Substitutions in an antibody against ribosomal protein uS15

A tyrosine stands out as the only aromatic residue in a largely helical site rich in lysine and arginine. The site belongs to the target, the bacterial small ribosomal subunit protein uS15, and the binder is an antibody Fv. All structures and outcomes here are computed, so they are plausible estimates rather than measurements.

Target sequence: MGLDTSTKKQIINDHKLNDSDTGSTEVQIAILTKRILGLTDHLIQHNHDEITRRGLLRLVSQRRKLLRYLKSENTQRYLSIIATLNLRK

Starting design: VH: EVQLVESGGGLVQPGGSLRLSCATSGYTRSFPLVHWMRQAPGKGLEWVAGIDTEDNEKSHNQRFMDRFTISVDKSTSTAYMQMNSLRAEDTAVYYCARGGDGSNGELLFTLAVWGQGTLVTVSS VL: DIQMTQSPSSLSASVGDRVTITCRASQDIDFFLNWYQQKPGKAPKLLIYYANNLASGVPSRFSGSGSGTDYTLTISSLQPEDFATYYCQQRDDDAYTFGQGTKVEIK

A model of the two together, with the target as the first chain:
Amino acid sequence: MGLDTSTKKQIINDHKLNDSDTGSTEVQIAILTKRILGLTDHLIQHNHDEITRRGLLRLVSQRRKLLRYLKSENTQRYLSIIATLNLRK
Amino acid sequence: EVQLVESGGGLVQPGGSLRLSCATSGYTRSFPLVHWMRQAPGKGLEWVAGIDTEDNEKSHNQRFMDRFTISVDKSTSTAYMQMNSLRAEDTAVYYCARGGDGSNGELLFTLAVWGQGTLVTVSS
Amino acid sequence: DIQMTQSPSSLSASVGDRVTITCRASQDIDFFLNWYQQKPGKAPKLLIYYANNLASGVPSRFSGSGSGTDYTLTISSLQPEDFATYYCQQRDDDAYTFGQGTKVEIK
């Protein structure tokens, strides 16, 4: 189950680079992180759900690629987003 | 300016093989994701396979049952797709495409840059 | 894999009309959707990325909207050069599934 509309709006507002930004690396990483946390919580209670586990792994891979890009292009933005979202490298 | 040029298409008999190439020019390093799409005559677009050129992580459309294998030579900035056991229904124009950088990474998971396409005809 | 259902399959409209094309995903894709324009004999061109952002050089009459499973491409005032086939494409999983396309014909 994906994010509801109000949660998506809040995440975009919290991470946008400017008022028109709905798709920057930071916005995408933040949305992926919220989804990853939700699937992780589901799997704690349903640890044999292999369909969801595969979906989680795909989201983690996508987030890793965005973080890799951001780190190479702007180290300060990278450090800011991992601190804000409490992520490990 | 980034450009992609496909090559390797042609006429082949059923059961044959072809290797398609996707060469990048005008840019030394930009974005690691490369994808192949195809479009049969008069039909819509179909995604075939993709590769992350930094770590060689691959994805493929299961519809082709591993008959198509994607690879990359990073030193020459060329991606390849090996197509084996070709069938008449594989007749299509094959495109390669990759994402763009954008100003803020927004185009990473897009198909912002496309080649011109290369025609593969599978006919007895 | 995520399936993408696009509607209508074709439409005919006059210059100046507002045109709306819809795309439905088989599961929630959380804005991870792009739109492309393809003219006959040409490779597709990116129009909209991440559901509602215009790609560089795309006229402002194009817009994207939607969330969850339901997404919309709108052309606010159709121009003669907008004769093309339009595709949605999800990027929420590694399969990059396209919709079947919508052909827009201008009278």
């Amino acid at each position: 189950m994906g994010l509801d509309t109000s949660t998506k709006k809040q995440i975009i507002n919290d991470h946008k680079l400017n008022d028109s930004d709905t798709g920057s690396t930071e916005v995408q990483i933040a949305i992926l992180t919220k989804r990853i946390l939700g699937l992780t919580d589901h799997l704690i209670q349903h640890n044999h759900d292999e369909i969801t586990r595969r979906g989680l792994l795909r989201l983690v891979s996508q987030r890793r690629k965005l973080l890799r890009y951001l780190k190479s292009e702007n180290t300060q933005r990278y450090l800011s987003i991992i601190a804000t979202l409490n992520l490990r490298k | 300016e980034v450009q992609l040029v496909e090559s390797g298409g042609g006429l082949v008999q059923p059961g044959g093989s072809l290797r398609l190439s996707c060469a990048t020019s005008g840019y030394t390093r930009s974005f690691p994701l490369v994808h192949w799409m195809r479009q049969a005559p008069g039909k819509g677009l179909e995604w075939v396979a993709g590769i992350d050129t930094e770590d060689n992580e691959k994805s493929h459309n299961q519809r082709f049952m591993d008959r198509f294998t994607i690879s990359v030579d990073k030193s020459t900035s060329t991606a390849y797709m090996q197509m084996n056991s070709l069938r008449a229904e594989d007749t299509a124009v094959y495109y390669c495409a990759r994402g763009g950088d954008g100003s803020n990474g927004e185009l990473l998971f897009t198909l912002a840059v496309w080649g011109q396409g290369t025609l593969v005809t599978v006919s007895s | 894999d995520i399936q993408m259902t696009q509607s209508p399959s074709s439409l005919s409209a006059s210059v100046g009309d507002r045109v709306t094309i819809t795309c439905r995903a088989s599961q929630d894709i959380d804005f991870f959707l792009n739109w492309y324009q393809q003219k006959p004999g040409k490779a597709p061109k990116l129009l909209i990325y991440y559901a509602n952002n215009l790609a560089s050089g795309v006229p402002s009459r194009f817009s994207g909207s939607g969330s969850g499973t339901d997404y919309t491409l709108t052309i606010s005032s159709l121009q003669p050069e907008d004769f093309a086939t339009y595709y949605c494409q999800q990027r929420d999983d590694d399969a990059y599934t396209f919709g079947q396309g919508t052909k827009v014909e201008i009278k």

Numbering runs sequentially along each chain and follows no antibody scheme. Each design is compared with the parent sequence, meaning the best design so far.

1. Do heavy-chain p.Asp101Glu and light-chain p.Asp30Asn damage the interface? Prediction: No, binding likely holds. In CDR-L1, neutral Asn30 still rests against target Arg35 but gives up the aspartate's salt bridges to target Lys8 and Arg35 and its hydrogen bond to the target's Leu3 backbone. In CDR-H3, position 101 loses a backbone hydrogen bond to target Tyr69. The contacts do not explain why these losses cost so little. The parent sequence stays.

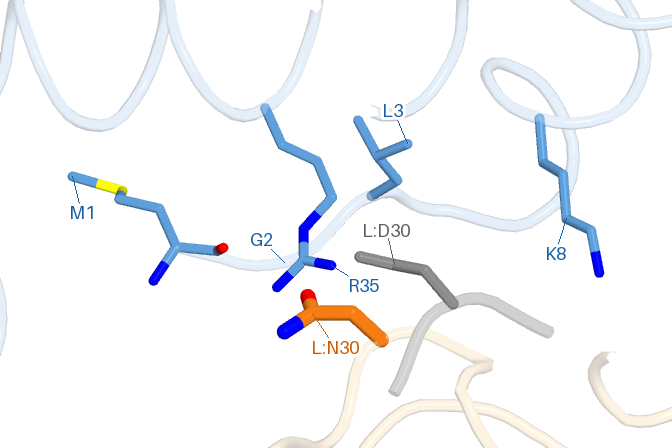
Light-chain p.Asp30Asn near target Leu3, Lys8 and Arg35, with the old side chain gray, the new one orange and target residues blue. Here and below, any dashes link polar atoms that lie close in one sampled model; a bond that most other predictions lack is treated as absent in the text.

2. Would heavy-chain p.Asp101Gly and p.Phe109Gln disrupt binding? Prediction: Yes, binding weakens. In CDR-H3, Phe109 lies against target Gln62, Lys65 and Leu66, whereas glutamine keeps only Leu66. Gly101 loses the backbone hydrogen bond to target Tyr69. Removing the broad ring is a plausible cause, though the substitutions are not separated. Neither is kept.

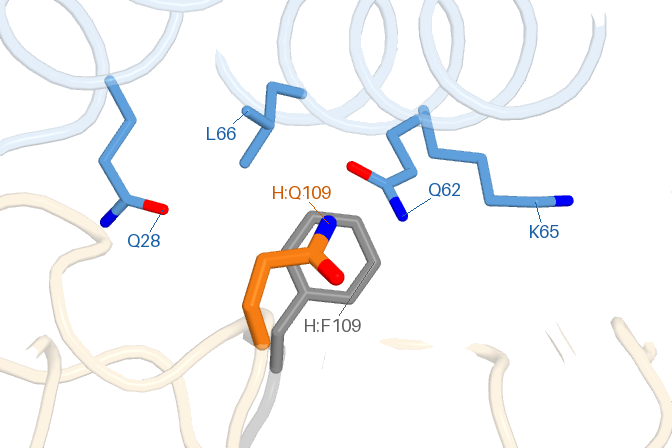
Heavy-chain p.Phe109Gln with target Gln62, Lys65 and Leu66.

3. Does heavy-chain p.Gly105Leu help or hurt? Prediction: It hurts. This CDR-H3 glycine only grazes the target, while leucine meets target Thr25, Tyr69, Leu70 and Glu73. However, neighboring heavy-chain Asn104 loses its backbone hydrogen bonds to target Thr25 and its contact with target Leu17. The added bulk probably displaces the loop, and glycine stays.

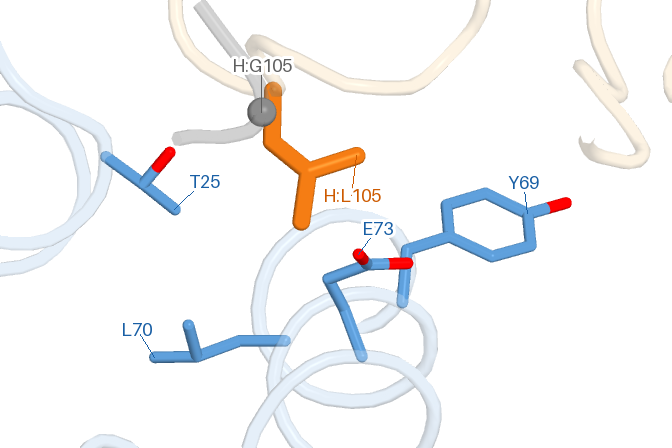
Heavy-chain p.Gly105Leu among target Thr25, Tyr69, Leu70 and Glu73.

4. Does light-chain p.Tyr50Leu leave binding better or worse than in the parent sequence? Prediction: Better. The CDR-L2 tyrosine touches target Thr22, Gly23 and Gln28. Leucine keeps Gln28 and engages target Lys8 through packing and a backbone hydrogen bond, while light-chain Asp30 loses its salt bridge to that lysine and gains contact with target Leu3. A smaller side chain may let the light chain settle more comfortably. This design becomes the parent sequence.

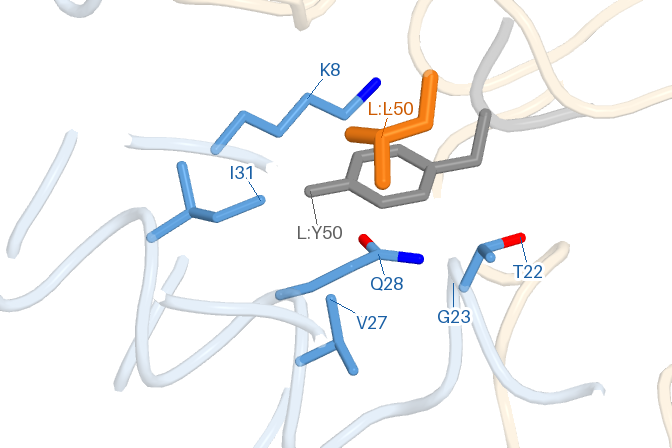
Light-chain p.Tyr50Leu with target Lys8, Thr22, Gly23 and Gln28.

5. Is the interface damaged by light-chain p.Leu50Tyr and p.Asn52Asp? Prediction: Yes, binding likely suffers. The restored tyrosine retains target Lys8 but trades target Gln28 for Ile31, and Asp52 turns a hydrogen bond with Lys8 into a salt bridge. Light-chain Phe31 loses target Asp4 and Thr5, suggesting that the larger ring unsettles the adjacent CDR-L1. The pair is dropped.

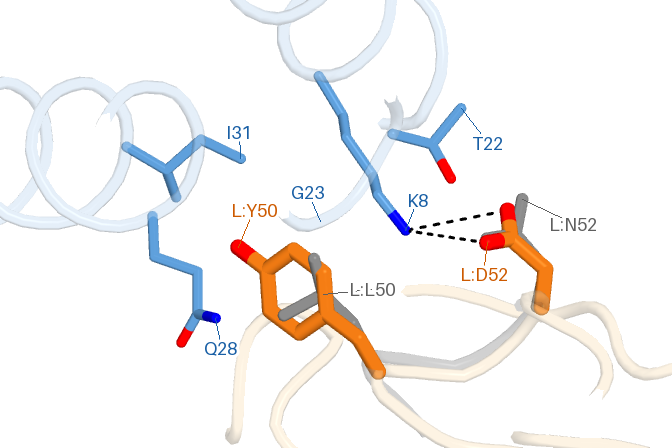
Light-chain p.Leu50Tyr and p.Asn52Asp with target Lys8, Gln28 and Ile31.

6. Would light-chain p.Asn52Asp alone disrupt binding? Prediction: No, binding looks undisturbed. The hydrogen bond to target Lys8 again becomes a salt bridge, whose attraction may be offset by the cost of stripping water from the charges. This points to the tyrosine as the liability in design 5. The parent sequence is unchanged.

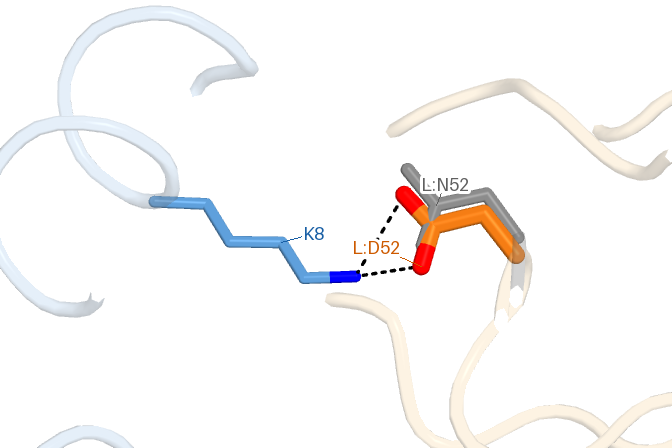
Light-chain p.Asn52Asp beside target Lys8.

7. Does heavy-chain p.Gly105Tyr help or hurt? Prediction: It hurts badly. Where glycine makes only glancing contact, tyrosine presses against target Tyr69 and Glu73. Heavy-chain Asn104 loses target Leu17, and heavy-chain Asp55 and Glu57 lose salt bridges to target Arg64. As with leucine, bulk here seems to buy local contact at the expense of the wider fit. Glycine stays.

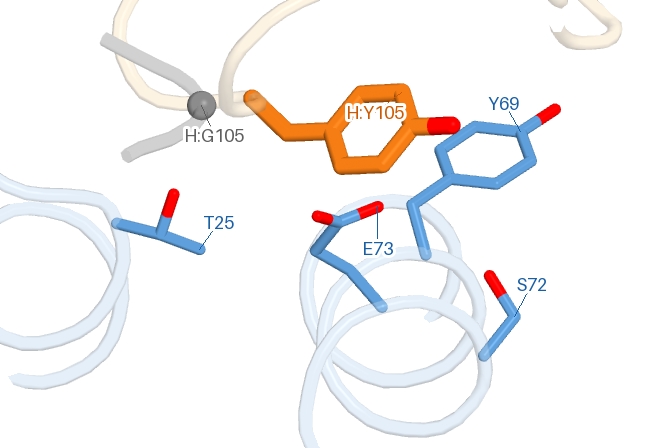
Heavy-chain p.Gly105Tyr with target Thr25, Tyr69 and Glu73.

8. Is binding better or worse with heavy-chain p.Phe109Pro? Prediction: Far worse. Proline keeps target Leu66 but loses Gln62 and Lys65, and heavy-chain Asn104 loses its backbone pairing with target Thr25. Besides removing the aromatic surface, proline restricts the backbone and probably reshapes CDR-H3. It is not kept.

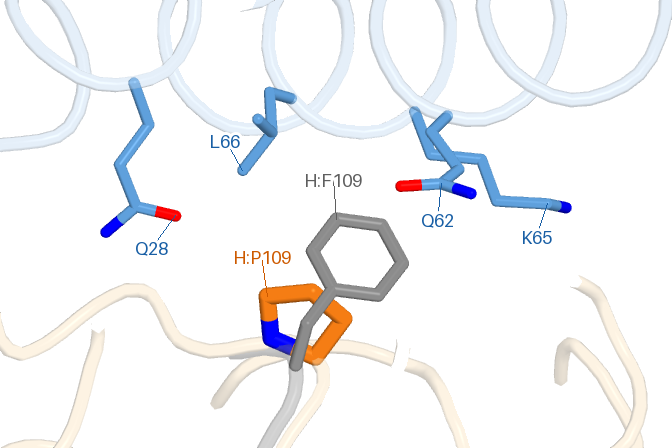
Heavy-chain p.Phe109Pro with target Gln62, Lys65 and Leu66.

9. Do heavy-chain p.Glu57Asn and light-chain p.Phe31His damage the interface? Prediction: Yes, binding likely suffers. In CDR-H2, asparagine forfeits the glutamate's salt bridges to target Arg64 and Lys65. In CDR-L1, Phe31 covers target Leu3, Asp4, Thr5 and Lys8, while the more polar histidine reaches only Lys8. Either loss could be responsible, and the parent sequence stands.

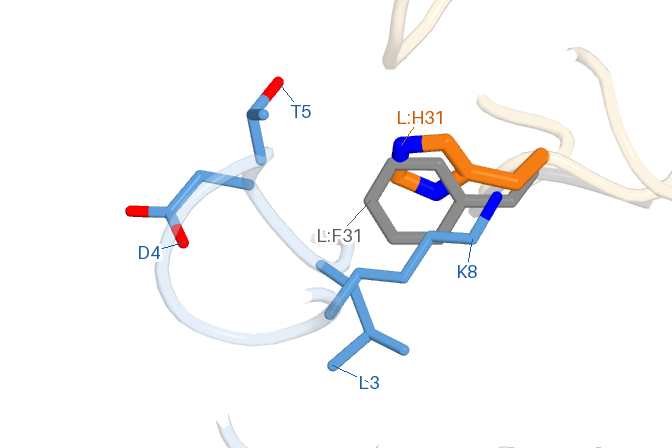
Light-chain p.Phe31His with target Leu3, Asp4, Thr5 and Lys8.

10. Would heavy-chain p.Glu106Gly and light-chain p.Phe31Ser disrupt binding? Prediction: No, binding looks about the same. Gly106 loses contact with target Gly23 and a backbone hydrogen bond to target Gln28, and Ser31 makes no lasting contact. New hydrogen bonds, from heavy-chain Glu57 to target Ser61 and from heavy-chain Gly102 to target Tyr69, may compensate. The ring at light-chain position 31 thus seems dispensable in this combination. Neither substitution is carried forward.

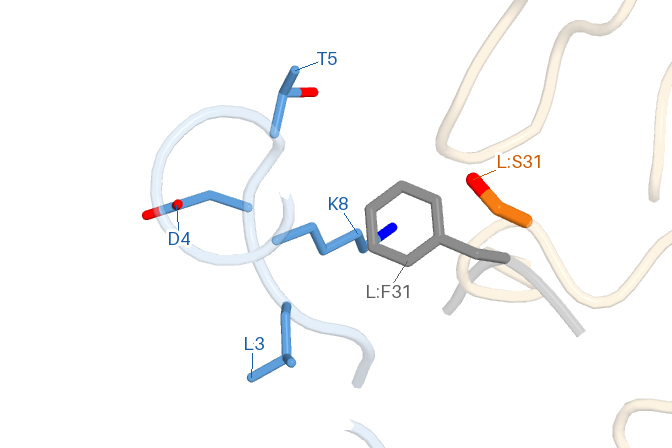
Light-chain p.Phe31Ser with target Leu3, Asp4, Thr5 and Lys8.

11. Does light-chain p.Ile29Asp help or hurt? Prediction: It hurts. Aspartate forms a salt bridge with target Arg35, which isoleucine hardly reaches. Yet hydrogen bonds vanish between light-chain Asp28 and target Gly2, and between heavy-chain Glu106 and target Gln28. A hydrophobic residue here commonly supports CDR-L1 from within, so a charge may distort the loop. Isoleucine stays.

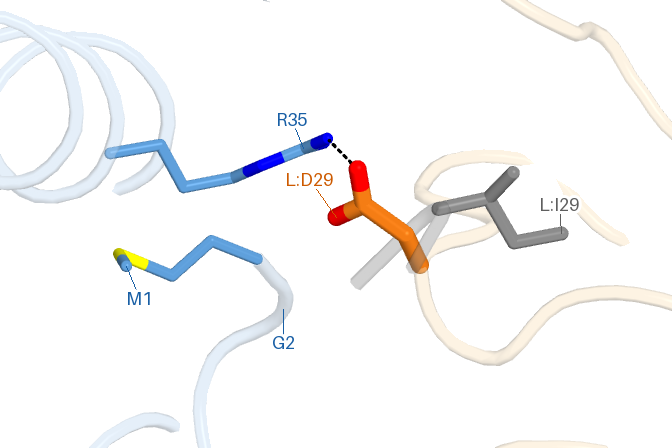
Light-chain p.Ile29Asp with target Met1, Gly2 and Arg35.

12. Do heavy-chain p.Lys58Ile and light-chain p.Asp28Ile leave binding better or worse? Prediction: Better. In CDR-L1, Ile28 gives up a hydrogen bond to the target's Gly2 backbone but stays against that residue and adds target Met1, a suitable nonpolar partner. Position 58 in CDR-H2 has no stable target contact before or after, though an indirect contribution cannot be excluded. Both substitutions enter the parent sequence.

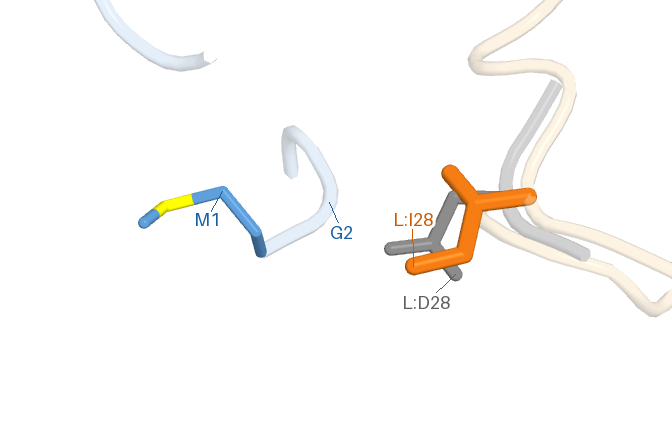
Light-chain p.Asp28Ile beside target Met1 and Gly2.

13. Is the interface damaged by light-chain p.Asn52Asp and p.Arg91Ser? Prediction: No, binding likely benefits. Asp52 forms its salt bridge with target Lys8. In CDR-L3, Ser91 sheds the arginine's side-chain hydrogen bonds to target Gln28 and Gln62 but keeps the backbone bond to Gln62, and light-chain Phe32 now meets Gln28. Since Asp52 alone is neutral in an earlier parent sequence, the gain plausibly involves removing a bulky positive residue near a basic surface. Both are carried forward.

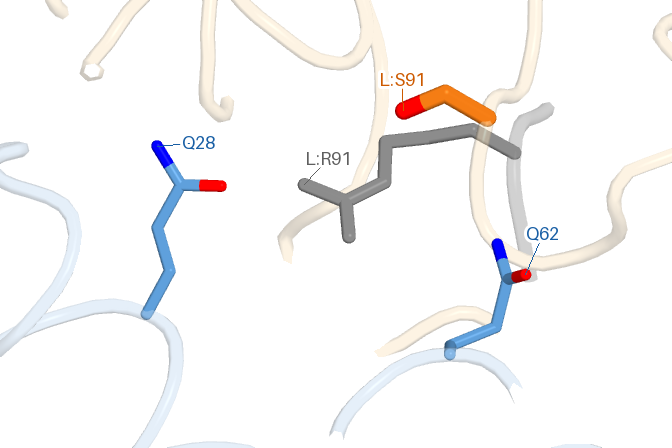
Light-chain p.Arg91Ser with target Gln28 and Gln62.

14. Would light-chain p.Asp94Ser disrupt binding? Prediction: No, binding looks undisturbed. This CDR-L3 position loses a salt bridge to target Lys65, and serine merely brushes target Gln62. The bridge may be redundant because CDR-H2 also offers acidic residues to that lysine. The parent sequence keeps aspartate.

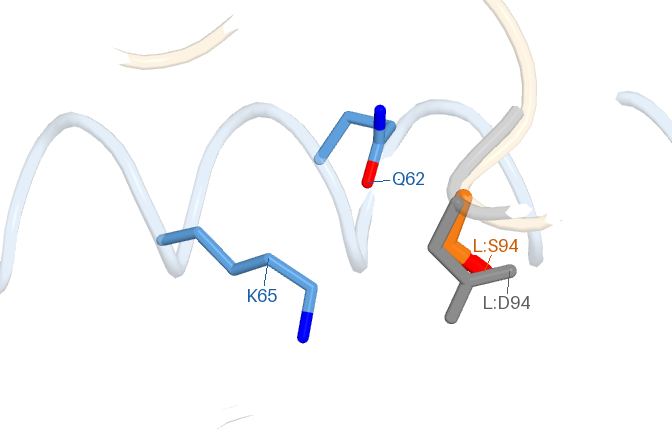
Light-chain p.Asp94Ser with target Gln62 and Lys65.

15. Do heavy-chain p.Phe109Leu and light-chain p.Ala51Ile help or hurt? Prediction: They hurt badly. Leu109, although hydrophobic, holds only target Leu66 and loses Gln62 and Lys65. Position 51 in CDR-L2 scarcely touches target Lys8 with either side chain, while light-chain Phe31 loses target Leu3 and Asp4. The missing heavy-chain ring fits earlier results, but crowding by Ile51 may contribute. Neither is kept.

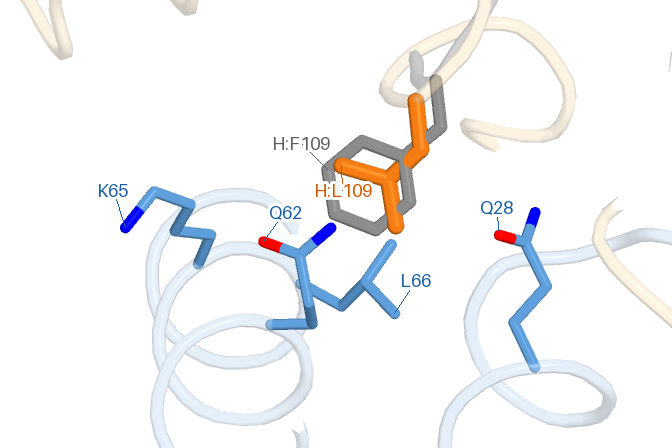
Heavy-chain p.Phe109Leu with target Gln62, Lys65 and Leu66.

16. Is binding better or worse with light-chain p.Tyr96Arg? Prediction: Better. Neither residue at this CDR-L3 position makes sustained contact with the target. Nearby light-chain Asp93 gains a backbone hydrogen bond to target Gln62, while light-chain Ser67 loses target Asp4. The effect may work through loop shape, but the contacts do not settle it. Arginine joins the parent sequence.

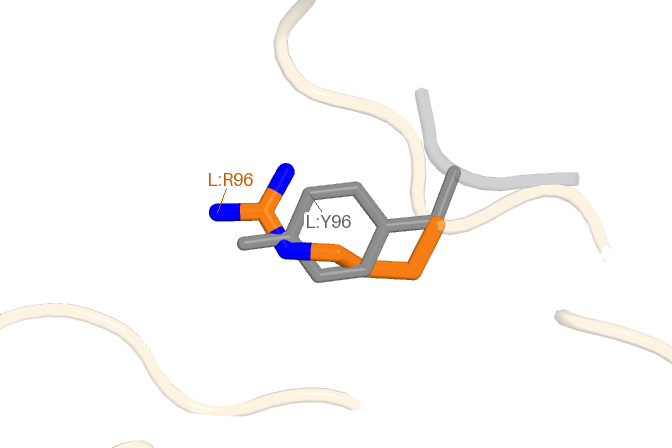
Light-chain p.Tyr96Arg, with no target residue near enough to draw.

17. Do light-chain p.Phe31Arg and p.Leu50Phe damage the interface? Prediction: Yes, binding likely suffers greatly. Arg31 abandons target Leu3, Asp4, Thr5, Lys8 and Ile31 for a hydrogen bond to the target's Thr22 backbone. Phe50 leaves Lys8 and lies against target Thr22, Gly23, Gln28 and Ile31, much like the original tyrosine. Light-chain Ile28 and Asp30 also lose contacts, suggesting that the pair loosens the hold on the target's N-terminus. Both are dropped.

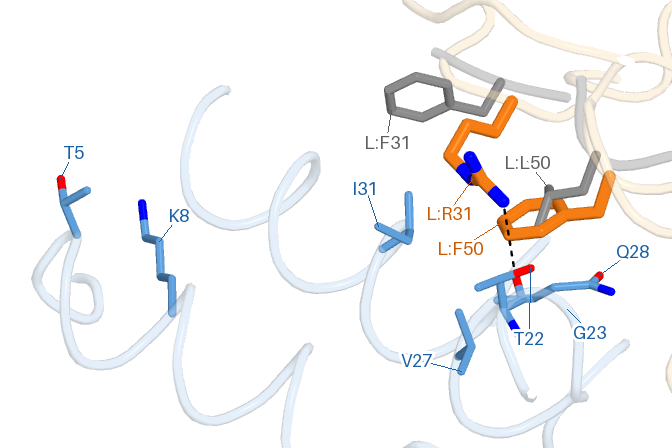
Light-chain p.Leu50Phe and p.Phe31Arg with target Lys8, Thr22, Gly23, Gln28 and Ile31.

18. Would heavy-chain p.Glu54Lys disrupt binding? Prediction: No, binding looks unchanged. Either side chain at this CDR-H2 position lies alongside target Arg68. The glutamate makes no salt bridge there, which may explain why reversing its charge is tolerated. The parent sequence stays.

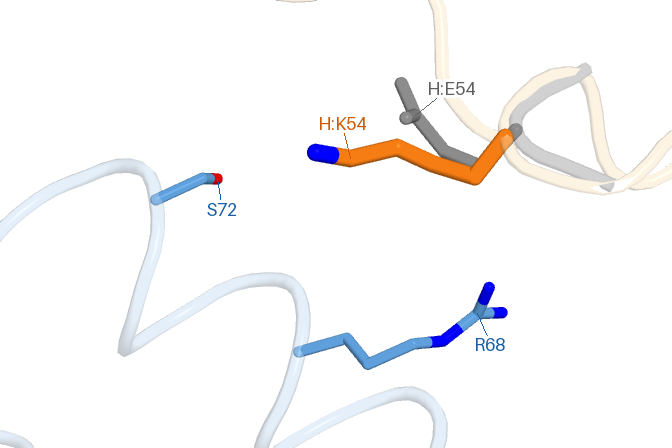
Heavy-chain p.Glu54Lys with target Arg68 and Ser72.

The best overall is design 16, predicted to bind far better than the start, with a confidently modelled interface. It carries heavy-chain p.Lys58Ile and light-chain p.Asp28Ile, p.Tyr50Leu, p.Asn52Asp, p.Arg91Ser and p.Tyr96Arg.

Final design: VH: EVQLVESGGGLVQPGGSLRLSCATSGYTRSFPLVHWMRQAPGKGLEWVAGIDTEDNEISHNQRFMDRFTISVDKSTSTAYMQMNSLRAEDTAVYYCARGGDGSNGELLFTLAVWGQGTLVTVSS VL: DIQMTQSPSSLSASVGDRVTITCRASQIIDFFLNWYQQKPGKAPKLLIYLADNLASGVPSRFSGSGSGTDYTLTISSLQPEDFATYYCQQSDDDARTFGQGTKVEIK

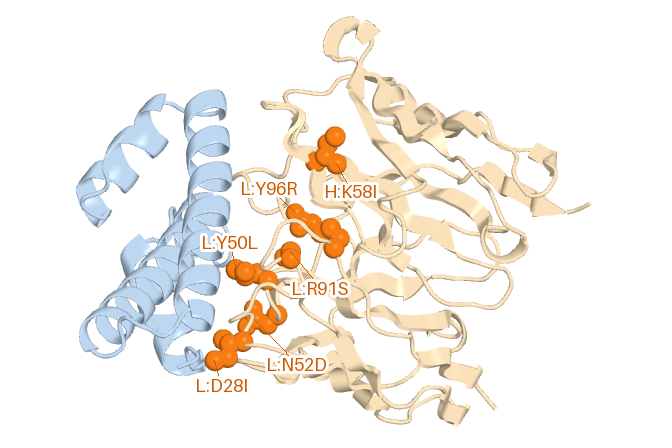
The final complex, with the target pale blue, the binder pale orange and side chains that differ from the start as orange spheres.

Against this target, the predictions favor a CDR-H3 with phenylalanine at heavy-chain 109, spanning target Gln62, Lys65 and Leu66, and glycine at heavy-chain 105, next to the backbone pairing of heavy-chain Asn104 with target Thr25. In the best model, acidic residues meet the basic surface: heavy-chain Asp52, Asp55 and Glu57 face target Lys65 and Arg68, and light-chain Asp30 and Asp92 face target Arg35. Some salt bridges appear expendable, however, and adding one does not assure a gain.

In the light chain, the predictions favor leucine at 50, against target Lys8 and Gln28, and arginine at 96, away from direct contact. Isoleucine at 28, beside target Met1, and serine at 91 are each favored together with an accompanying substitution. The predictions argue against bulk at heavy-chain 105, loss of the ring at heavy-chain 109, an acidic residue at light-chain 29 and, probably, aromatic rings at light-chain 50.